# Designing a minibinder against cytochrome c553

The target is a protein from Mycobacteriaceae annotated as cytochrome c553, and the sequence used here may be just one domain of it.

Target sequence: MTAPSYSAVHARVQNARGRARRHACIDCGRPARQWSYDHADPAELVDARGMEYSTDPTHYDPRCNPCHRAFDSAYRKQGIPRLHALAAELEPQIRAAIAARKEARKASDVLAVEYWDDELERLSAPLRNDPRAERTA

Starting binder, 71 residues: MSEALKAVEKALENGDLSERELRKLLRRALKEILNDDDDDSGEEDFRAFIKLMDPMIPYMARRRRKKRKKR

Predicted structure:
């Protein structure tokens, strides 16, 4: 199958979720301008310019132009030593959240599973080079 | 152990992947660990994720210094 282009995917996101400018920037709260790829899709694609993108609209966040540039810049600058340091710092919290989700799954507690899934997404954001985590630290 | 973690281990053994490619494999491993449907190994896999990066630290630091001196 032929993979969709970067532009086609952004049209797909807009069709599924509306225009980004209808949302607040996830980083600063000002009106967003773009659907910004979160760099977290294991099935990501790379276009001819080297731009990473996802075919899955759920891997996009609304960002204003300055925050979008800052996010991509922080992502490109984070190396493995920083990833290791952040993972070690967050290990107690992430492992506790994994354990709590496991217990919620055993209990068939759908709301608790959703809560801990959201918490794991929040806790792991620095490990995905997400500047939202840097701002909240 | 997640398949992505095994791929990182193999890539380090072969030495043929760039830092960018290694980071993408590590992010894939992270996503696999956090989305673990069976739940049994998630905590241990996260610890393994951290430990697998330990030997990379000196290697990546040397590559960063080498890159800066080249430029």
């Amino acid at each position: 199958m032929t993979a969709p282009s970067y532009s086609a995917v952004h049209a797909r996101v807009q069709n599924a979720r509306g225009r980004a400018r209808r949302h607040a920037c996830i980083d600063c709260g000002r009106p967003a301008r773009q659907w910004s790829y979160d760099h977290a899709d294991p099935a990501e694609l790379v276009d001819a310019r080297g731009m990473e993108y996802s075919t899955d609209p759920t891997h996009y966040d609304p960002r204003c132009n300055p925050c979008h540039r800052a996010f991509d810049s922080a992502y490109r600058k984070q190396g493995i030593p920083r990833l290791h340091a952040l993972a070690a710092e967050l290990e107690p919290q992430i492992r506790a959240a994994i354990a709590a989700r496991k217990e919620a799954r055993k209990a068939s507690d759908v709301l608790a599973v959703e809560y801990w899934d959201d918490e794991l997404e929040r806790l792991s954001a620095p490990l995905r080079n997400d500047p939202r985590a840097e701002r909240t630290a | 152990m997640s398949e992505a973690l095994k791929a990182v281990e193999k890539a380090l053994e072969n030495g043929d992947l760039s830092e960018r490619e290694l980071r993408k494999l590590l992010r894939r491993a992270l996503k696999e660990i956090l989305n673990d449907d069976d739940d049994d190994s998630g905590e241990e896999d996260f610890r393994a994720f951290i430990k697998l990066m330990d030997p990379m630290i000196p290697y990546m630091a040397r590559r960063r210094r080498k890159k800066r001196k080249k430029r």

The site is a largely helical surface. At the start, the binder's second and third helices lie against target residues Ile80, Leu83, Ile94, Ile98 and Leu127, with charged Glu91, Arg95 and Arg101 alongside.

All structures and binding outcomes here are computed predictions, and none has been measured. Each trial makes several replacements in the reference, the best binder so far, so an outcome belongs to the whole set.

## Trial 1: E19S, L30Y, L34V

Problem: How do E19S, L30Y and L34V, all in helix 2, affect the starting binder?

Solution: The variant comes out far behind in the prediction, with no reliable pose. In the reference, Glu19 hydrogen-bonds to the target's Ile80 backbone, Leu30 rests on target Leu127, and Leu34's backbone bonds to target Arg101. Tyrosine may fit poorly at 30, and valine is less suited to a helix than leucine.

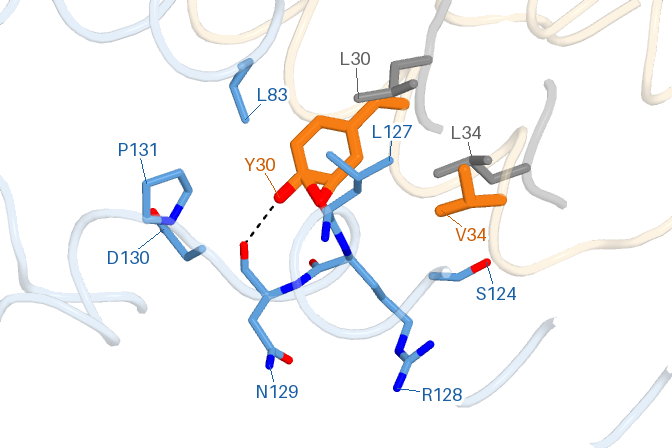
L30Y and L34V near target Leu127 and Arg128, with old side chains gray, new ones orange and target residues blue. The close-ups each come from a single predicted structure, whose polar contacts are dashed; the description keeps to bonds found in a majority of the models.

## Trial 2: R27K, R28Y, D37L, F46Y

Problem: What follows from R27K and R28Y in helix 2, D37L in the loop and F46Y in helix 3?

Solution: This set falls far behind, and no pose is predicted with confidence. The binder's Arg27 had hydrogen-bonded to target His39 and Tyr75, which shorter lysine may not manage. The replacements also disturb Arg28 against target Pro42 and Phe46 against target Ile94 and Leu127.

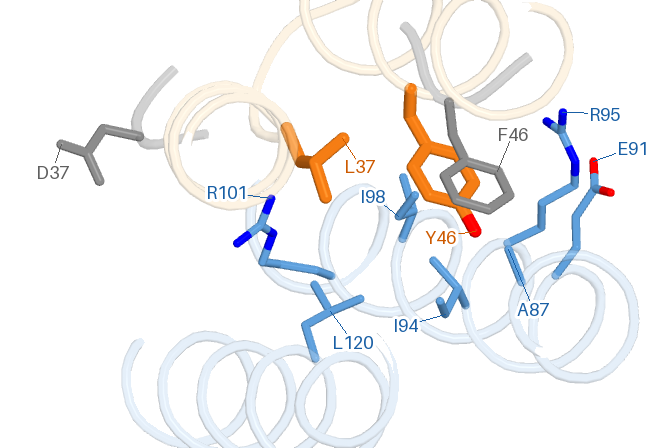
F46Y and D37L, with target Glu91, Ile94 and Arg101.

## Trial 3: S18T, R47S, P55A, K66E

Problem: What about S18T in a loop, with R47S, P55A and K66E in helix 3?

Solution: The variant comes out ahead in the prediction and becomes the reference. The binder's Arg47 formed a salt bridge with target Glu91 but sat near positive Arg95. Ser47 hydrogen-bonds to both, plausibly relieving repulsion. The other three positions make no lasting contact, although removing proline may steady the helix.

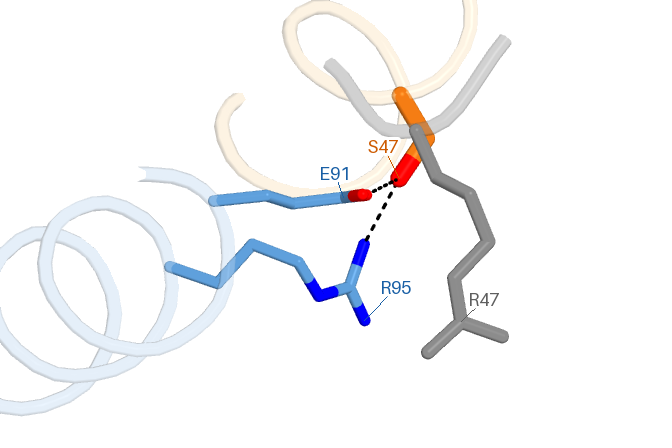
R47S beside target Glu91 and Arg95.

## Trial 4: L30E, E43D, S47T, F49Q

Problem: How does L30E fare alongside E43D, S47T and F49Q in helix 3?

Solution: The prediction puts it far behind, without a dependable pose. L30E places a charge where leucine met the target's greasy Leu127. Aspartate shortens the binder side chain that paired with target Arg95, and threonine adds a branch next to that same arginine. Any of these could hurt.

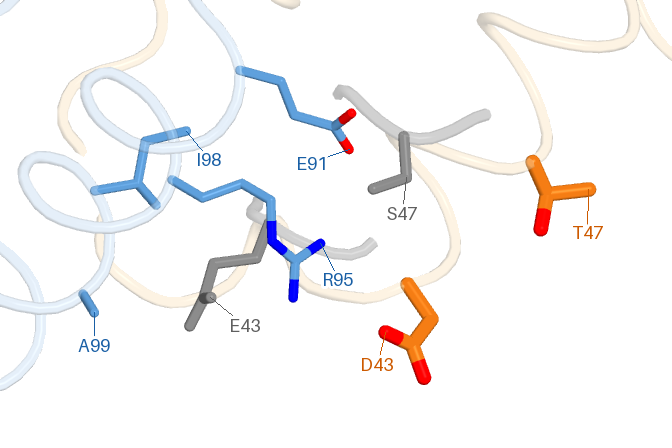
E43D and S47T on the earlier pose, near target Glu91 and Arg95.

## Trial 5: K31Y, L34Y, E43D, I57K

Problem: What happens with K31Y and L34Y in helix 2, plus E43D and I57K in helix 3?

Solution: The design lands far behind in the prediction and has no convincing pose. Tyrosine adds bulk at 34, near target Arg101, and position 43 is shortened again. Charged lysine also displaces the binder's Ile57, which lay against target Pro81 and His84. The cause cannot be singled out.

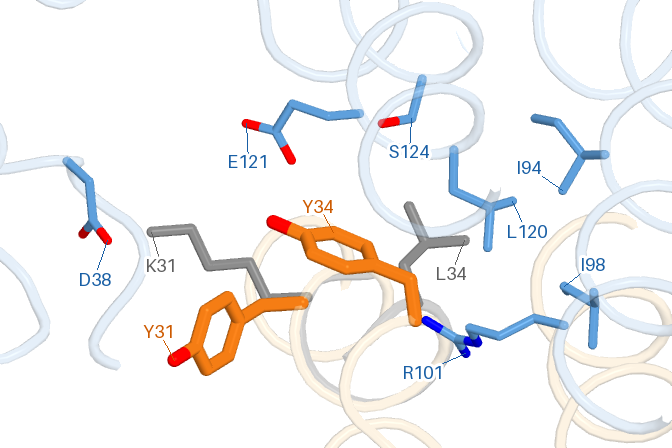
L34Y and K31Y on the earlier pose, with target Ile98, Arg101 and Leu120.

## Trial 6: D38N, E43L, F49L

Problem: Where do D38N in the loop and E43L and F49L in helix 3 leave the binder?

Solution: They leave it behind in the prediction. The binder's Leu43 still lies against target Arg95 and Ile98 but cannot form glutamate's salt bridge, and Ser47 loses its bond to target Glu91. Positions 38 and 49 give up only glancing contacts.

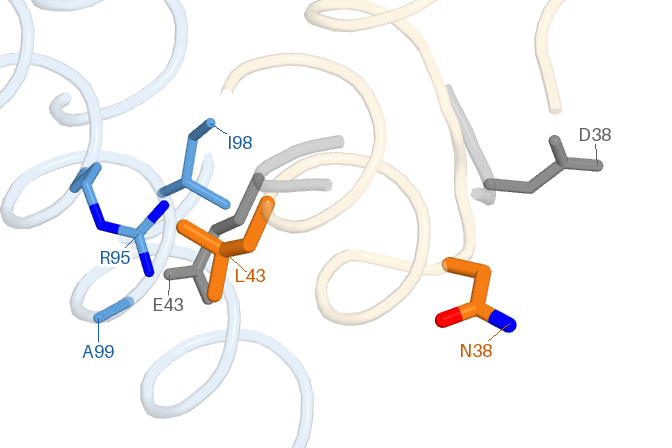
E43L and D38N, with target Arg95, Ile98 and Ala99.

## Trial 7: K24R, F46Y, I57R

Problem: What is the effect of K24R in helix 2 with F46Y and I57R in helix 3?

Solution: The variant comes out level in the prediction, so the reference stays. The binder's Tyr46 keeps contact with target Ile94, leaves Leu127 and hydrogen-bonds to the Ala87 backbone. That may offset Lys24's lost salt bridges to target Glu44 and Glu52, and the reduced contact at 57. Tyrosine at 46 can evidently be accommodated.

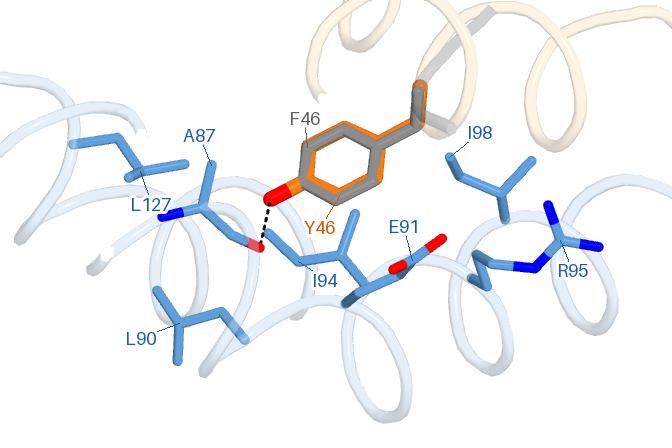
F46Y among target Ala87, Glu91 and Ile94.

## Trial 8: R20F, R27D, E44Q, M53R

Problem: How do R20F and R27D in helix 2 combine with E44Q and M53R in helix 3?

Solution: Together they finish far behind, with no trustworthy pose predicted. R27D reverses the charge of a side chain that touched target Tyr75 and bonded to the Arg128 backbone. M53R brings a charge to the target's Ile80, Leu83 and His84. Both are likelier causes than the peripheral replacements at 20 and 44.

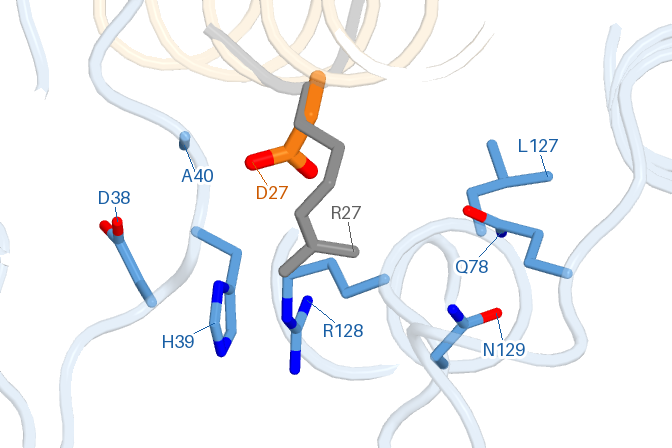
R27D on the earlier pose, near target Ala40 and Arg128.

## Trial 9: R27Y, D37Q, G42A, E44Q

Problem: What comes of R27Y in helix 2, D37Q in the loop, and G42A and E44Q in helix 3?

Solution: The prediction shows a tie, and the reference is unchanged. The binder's Tyr27 trades arginine's contacts for a place along target Leu127, Arg128 and Asn129, bonding to the Asn129 backbone. A large polar ring seems a workable substitute here. Gln37 keeps its backbone bond to target Arg105.

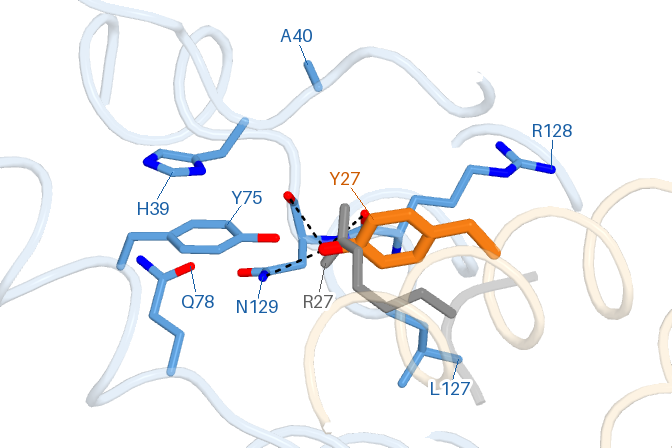
R27Y beside target Leu127, Arg128 and Asn129.

## Trial 10: L34H, E43L, I50M, D54E

Problem: How does L34H do with E43L, I50M and D54E in helix 3?

Solution: It comes out behind in the prediction. The binder's His34 adds contact with target Leu120 and a hydrogen bond to Ser124. However, position 43 loses its salt bridge to target Arg95, Met50 leaves target Glu91, and Phe46 leaves target Leu127. The losses along helix 3 may outweigh the gain.

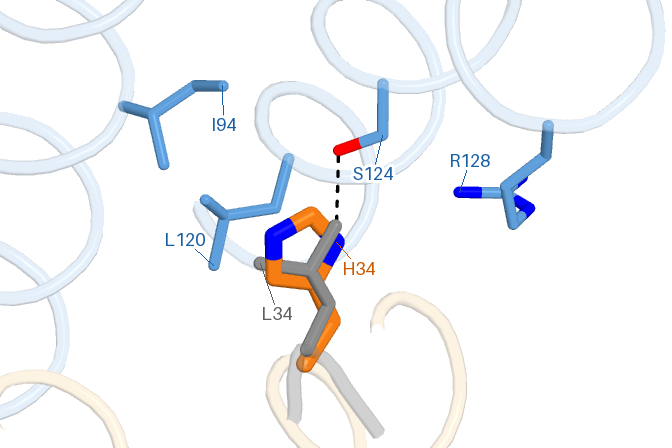
L34H near target Leu120 and Ser124, with the old binder laid onto the new pose.

## Trial 11: L34F, D40S, I50S, M60L

Problem: What do L34F in helix 2, D40S in the loop, and I50S and M60L in helix 3 produce?

Solution: The predicted result is far behind. The binder's Phe34 reaches target Ile94, Leu120 and Ser124 but drops the backbone bond to Arg101. Ser50 hydrogen-bonds to target Glu91, yet gives up isoleucine's packing against it and Ala87, possibly leaving a gap. Contacts at 40 and 60 hold.

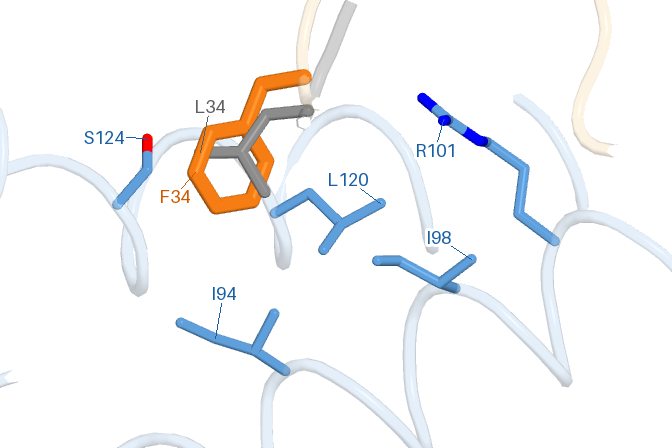
L34F among target Ile94, Leu120 and Ser124.

## Trial 12: D37S, E43Q, E44L, I57H

Problem: How about D37S in the loop with E43Q, E44L and I57H in helix 3?

Solution: This variant trails far behind in the prediction. The binder's Gln43 swaps the salt bridge to target Arg95 for hydrogen bonds, and His57 keeps target Pro81 but loses His84. Phe46, Ser47 and Ile50 of the binder each lose a contact too, suggesting that helix 3 sits less snugly.

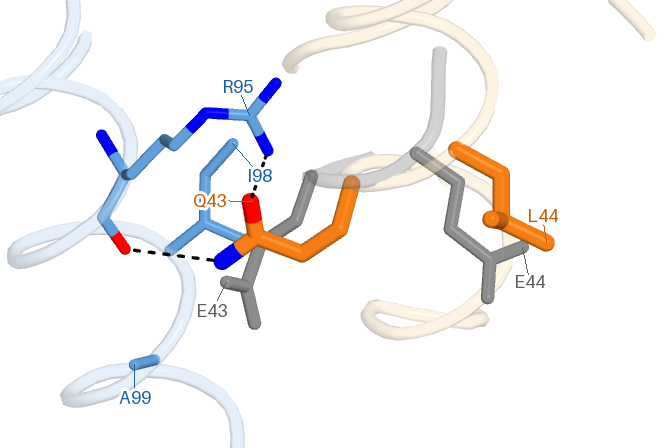
E43Q and E44L near target Arg95 and Ile98.

## Trial 13: R20Y, R27V, E44I, M56F

Problem: What results from R20Y and R27V in helix 2 with E44I and M56F in helix 3?

Solution: The design comes out far behind in the prediction, and its pose shifts. The binder's Val27 touches target Arg128 but cannot supply arginine's hydrogen bond, while Glu43 loses its hold on target Arg95. Phe56 settles against target Ile80, apparently without making up the difference.

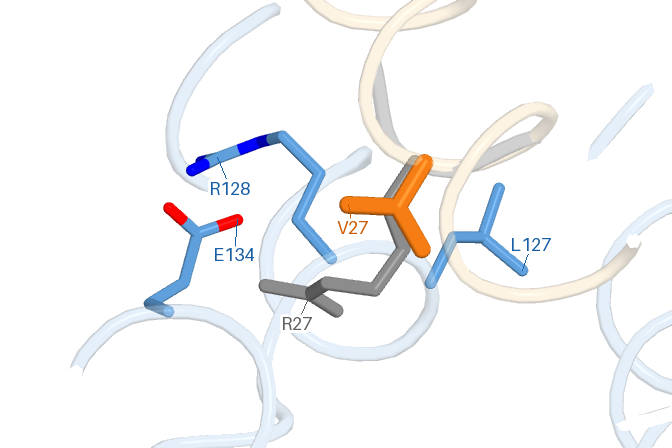
R27V near target Leu127 and Arg128, with the old binder laid onto the new pose.

## Trial 14: L30V, K31R, L34M

Problem: How do L30V, K31R and L34M, clustered in helix 2, compare with the reference?

Solution: The prediction places them behind. All three gain contacts: the binder's Val30 and Arg31 with target Arg128, and Met34 with target Ile94, Leu120 and Ser124. But Arg31 brings two positive charges together, and the binder's Glu43 parts from target Arg95, which may cost more.

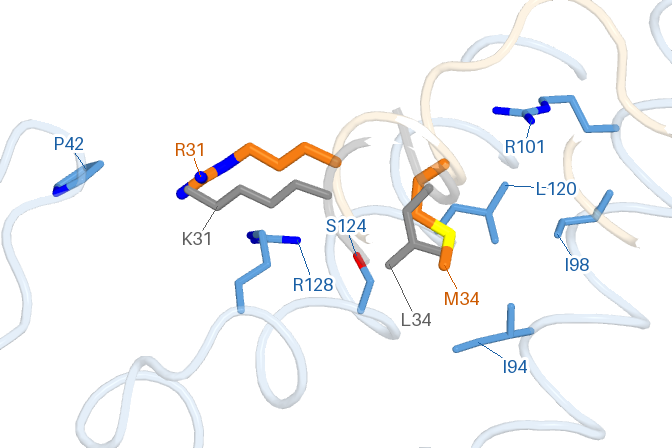
L34M and K31R, with target Ile94, Leu120 and Arg128.

## Trial 15: R23E, M53L, M56A, R68A

Problem: What does R23E in helix 2 do together with M53L, M56A and R68A in helix 3?

Solution: The set comes out ahead in the prediction and is carried forward as the reference. In a shifted pose, the binder's Glu23 keeps contact with target Ile80 and forms a salt bridge with Arg132, despite nearby Asp130. Leu53 covers target Leu83 and His84, while Ala56 meets target Ile80. Charge pairing and a closer fit may both contribute.

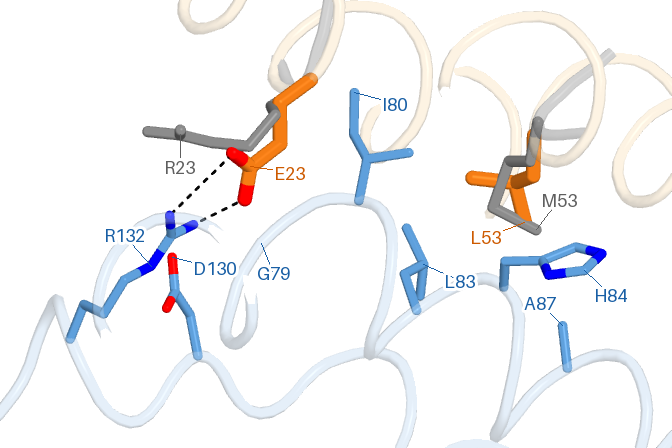
R23E and M53L with target Leu83, His84 and Arg132, the old binder laid onto the new pose.

## Trial 16: E43A, F46V, R64Q, K67H

Problem: How does helix 3 respond to E43A, F46V, R64Q and K67H?

Solution: The variant slips behind in the prediction. The binder's Ala43 loses the salt bridge to target Arg95 and contact with Ile98. Val46 keeps target Ile94 but no longer reaches Ala87, Glu91 or Leu127. Shrinking both probably underfills the interface, even though R64Q removes a like-charge encounter with target Arg76.

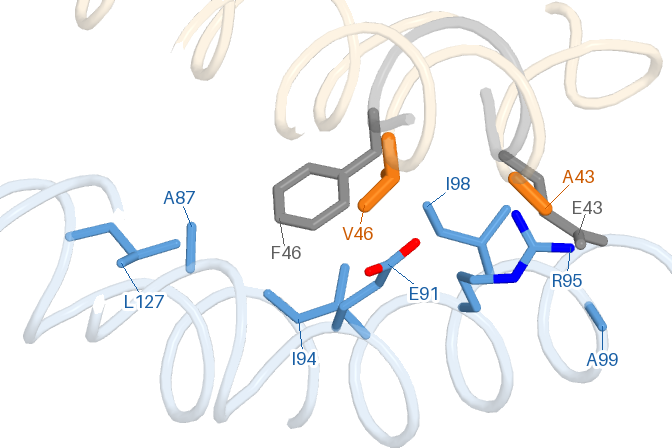
F46V and E43A near target Ile94, Arg95 and Ile98.

## Trial 17: E43L, F49Y, K69R

Problem: What happens with E43L and F49Y in helix 3 and K69R in the tail?

Solution: The variant moves ahead in the prediction and becomes the reference. The binder's Leu43 lies against target Arg95 and Ile98 without the salt bridge, Tyr49 only grazes target Leu83, and Arg69 makes no lasting contact. These local changes do not explain the gain, though the binder's Arg20 now pairs with target Asp130. E43L also appeared in two sets that fell behind, so its value may depend on context.

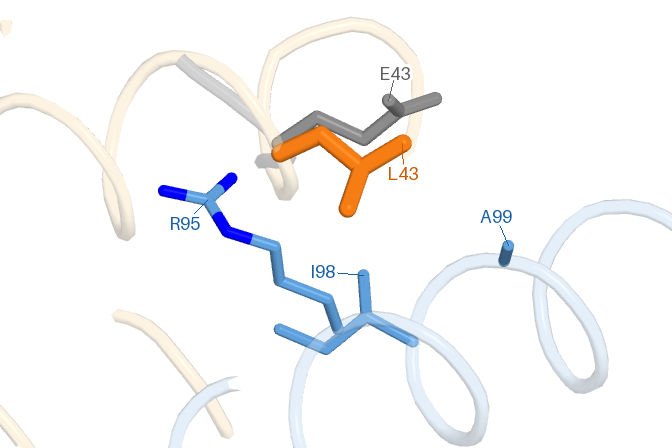
E43L near target Arg95 and Ile98, with the old binder laid onto the new pose.

## Trial 18: E23A, L34R, L53M, R64V

Problem: Where do E23A and L34R in helix 2, with L53M and R64V in helix 3, take the design?

Solution: It drops far behind, and the prediction finds no reliable pose. E23A removes the salt bridge to target Arg132. L34R puts a positive charge where leucine touched target Ile98, close to Arg101. Either could matter, while methionine at 53 was compatible with earlier poses.

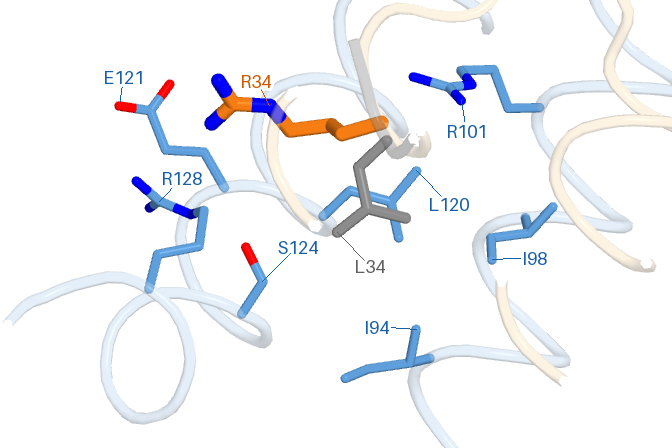
L34R on the earlier pose, near target Ile98 and Arg101.

## Trial 19: L30F, D37A, L43Y, I57V

Problem: What is the outcome of L30F in helix 2, D37A in the loop, and L43Y and I57V in helix 3?

Solution: The set ends far behind in the prediction. The binder's Phe30 adds target Ser124, and Tyr43 keeps leucine's partners. Yet Val57 loses target Ile80, and the binder's Leu34 loses target Ile98 and Arg101. The larger rings may push neighbors out of place.

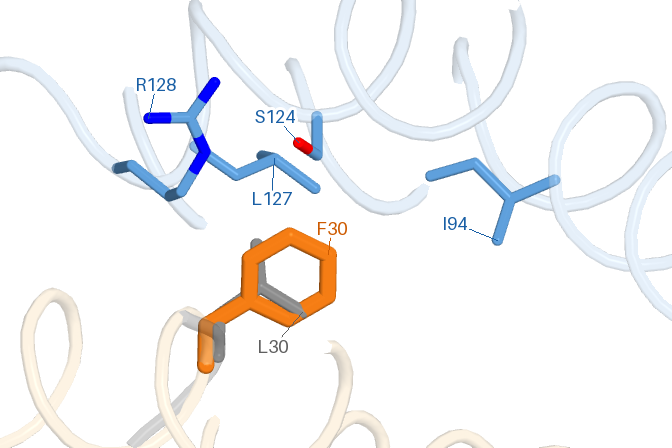
L30F near target Ser124, Leu127 and Arg128, with the old binder laid onto the new pose.

## The final design

The best design comes from trial 17 and also carries the replacements from trials 3 and 15. It comes out far ahead of the start in the prediction, with a confidently modelled interface.

Final sequence: MSEALKAVEKALENGDLTERELEKLLRRALKEILNDDDDDSGLEDFSAYIKLLDAAIPYMARRRREKARKR

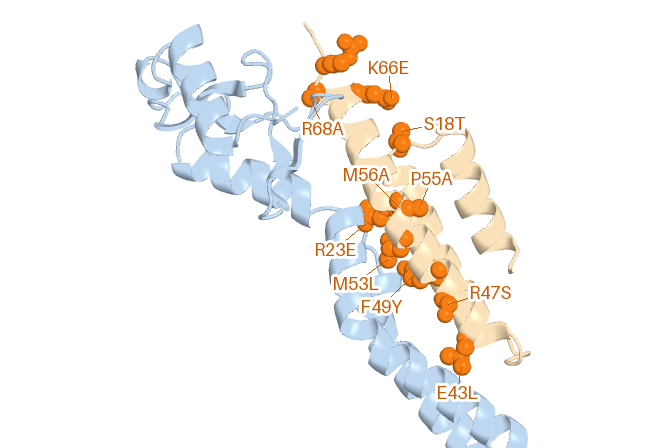
The final complex, with the target pale blue, the binder pale orange and side chains that differ from the start as orange spheres.

## What this target wants

The predictions favor nonpolar side chains along the middle of the interface. The binder's Leu22, Leu26, Leu53, Ala56, Ile57 and Met60 cover the target patch around Ile80, Leu83 and His84. Binder Leu30, Leu34, Leu43, Phe46 and Ile50 extend that coverage across target Glu91, Ile94, Ile98 and Leu127. Position 46 appears to need an aromatic ring.

Around the edge, they favor matched polar partners. Binder Ser47 bonds to target Arg95, Asp54 to target His84, and Asp39 to target Arg101 and Arg105. Binder Glu23 and Arg20 pair with target Arg132 and Asp130, respectively. Position 27 suits arginine or tyrosine, both able to bond to the target's backbone around Asn129.

The predictions argue against shrinking binder positions 46 and 50, putting aspartate at 43, or crowding the target's arginines with positive charge. Every set that replaced Leu30 or Leu34 fell behind, even when it gained contacts. Because no replacement was tested alone, these preferences remain inferences.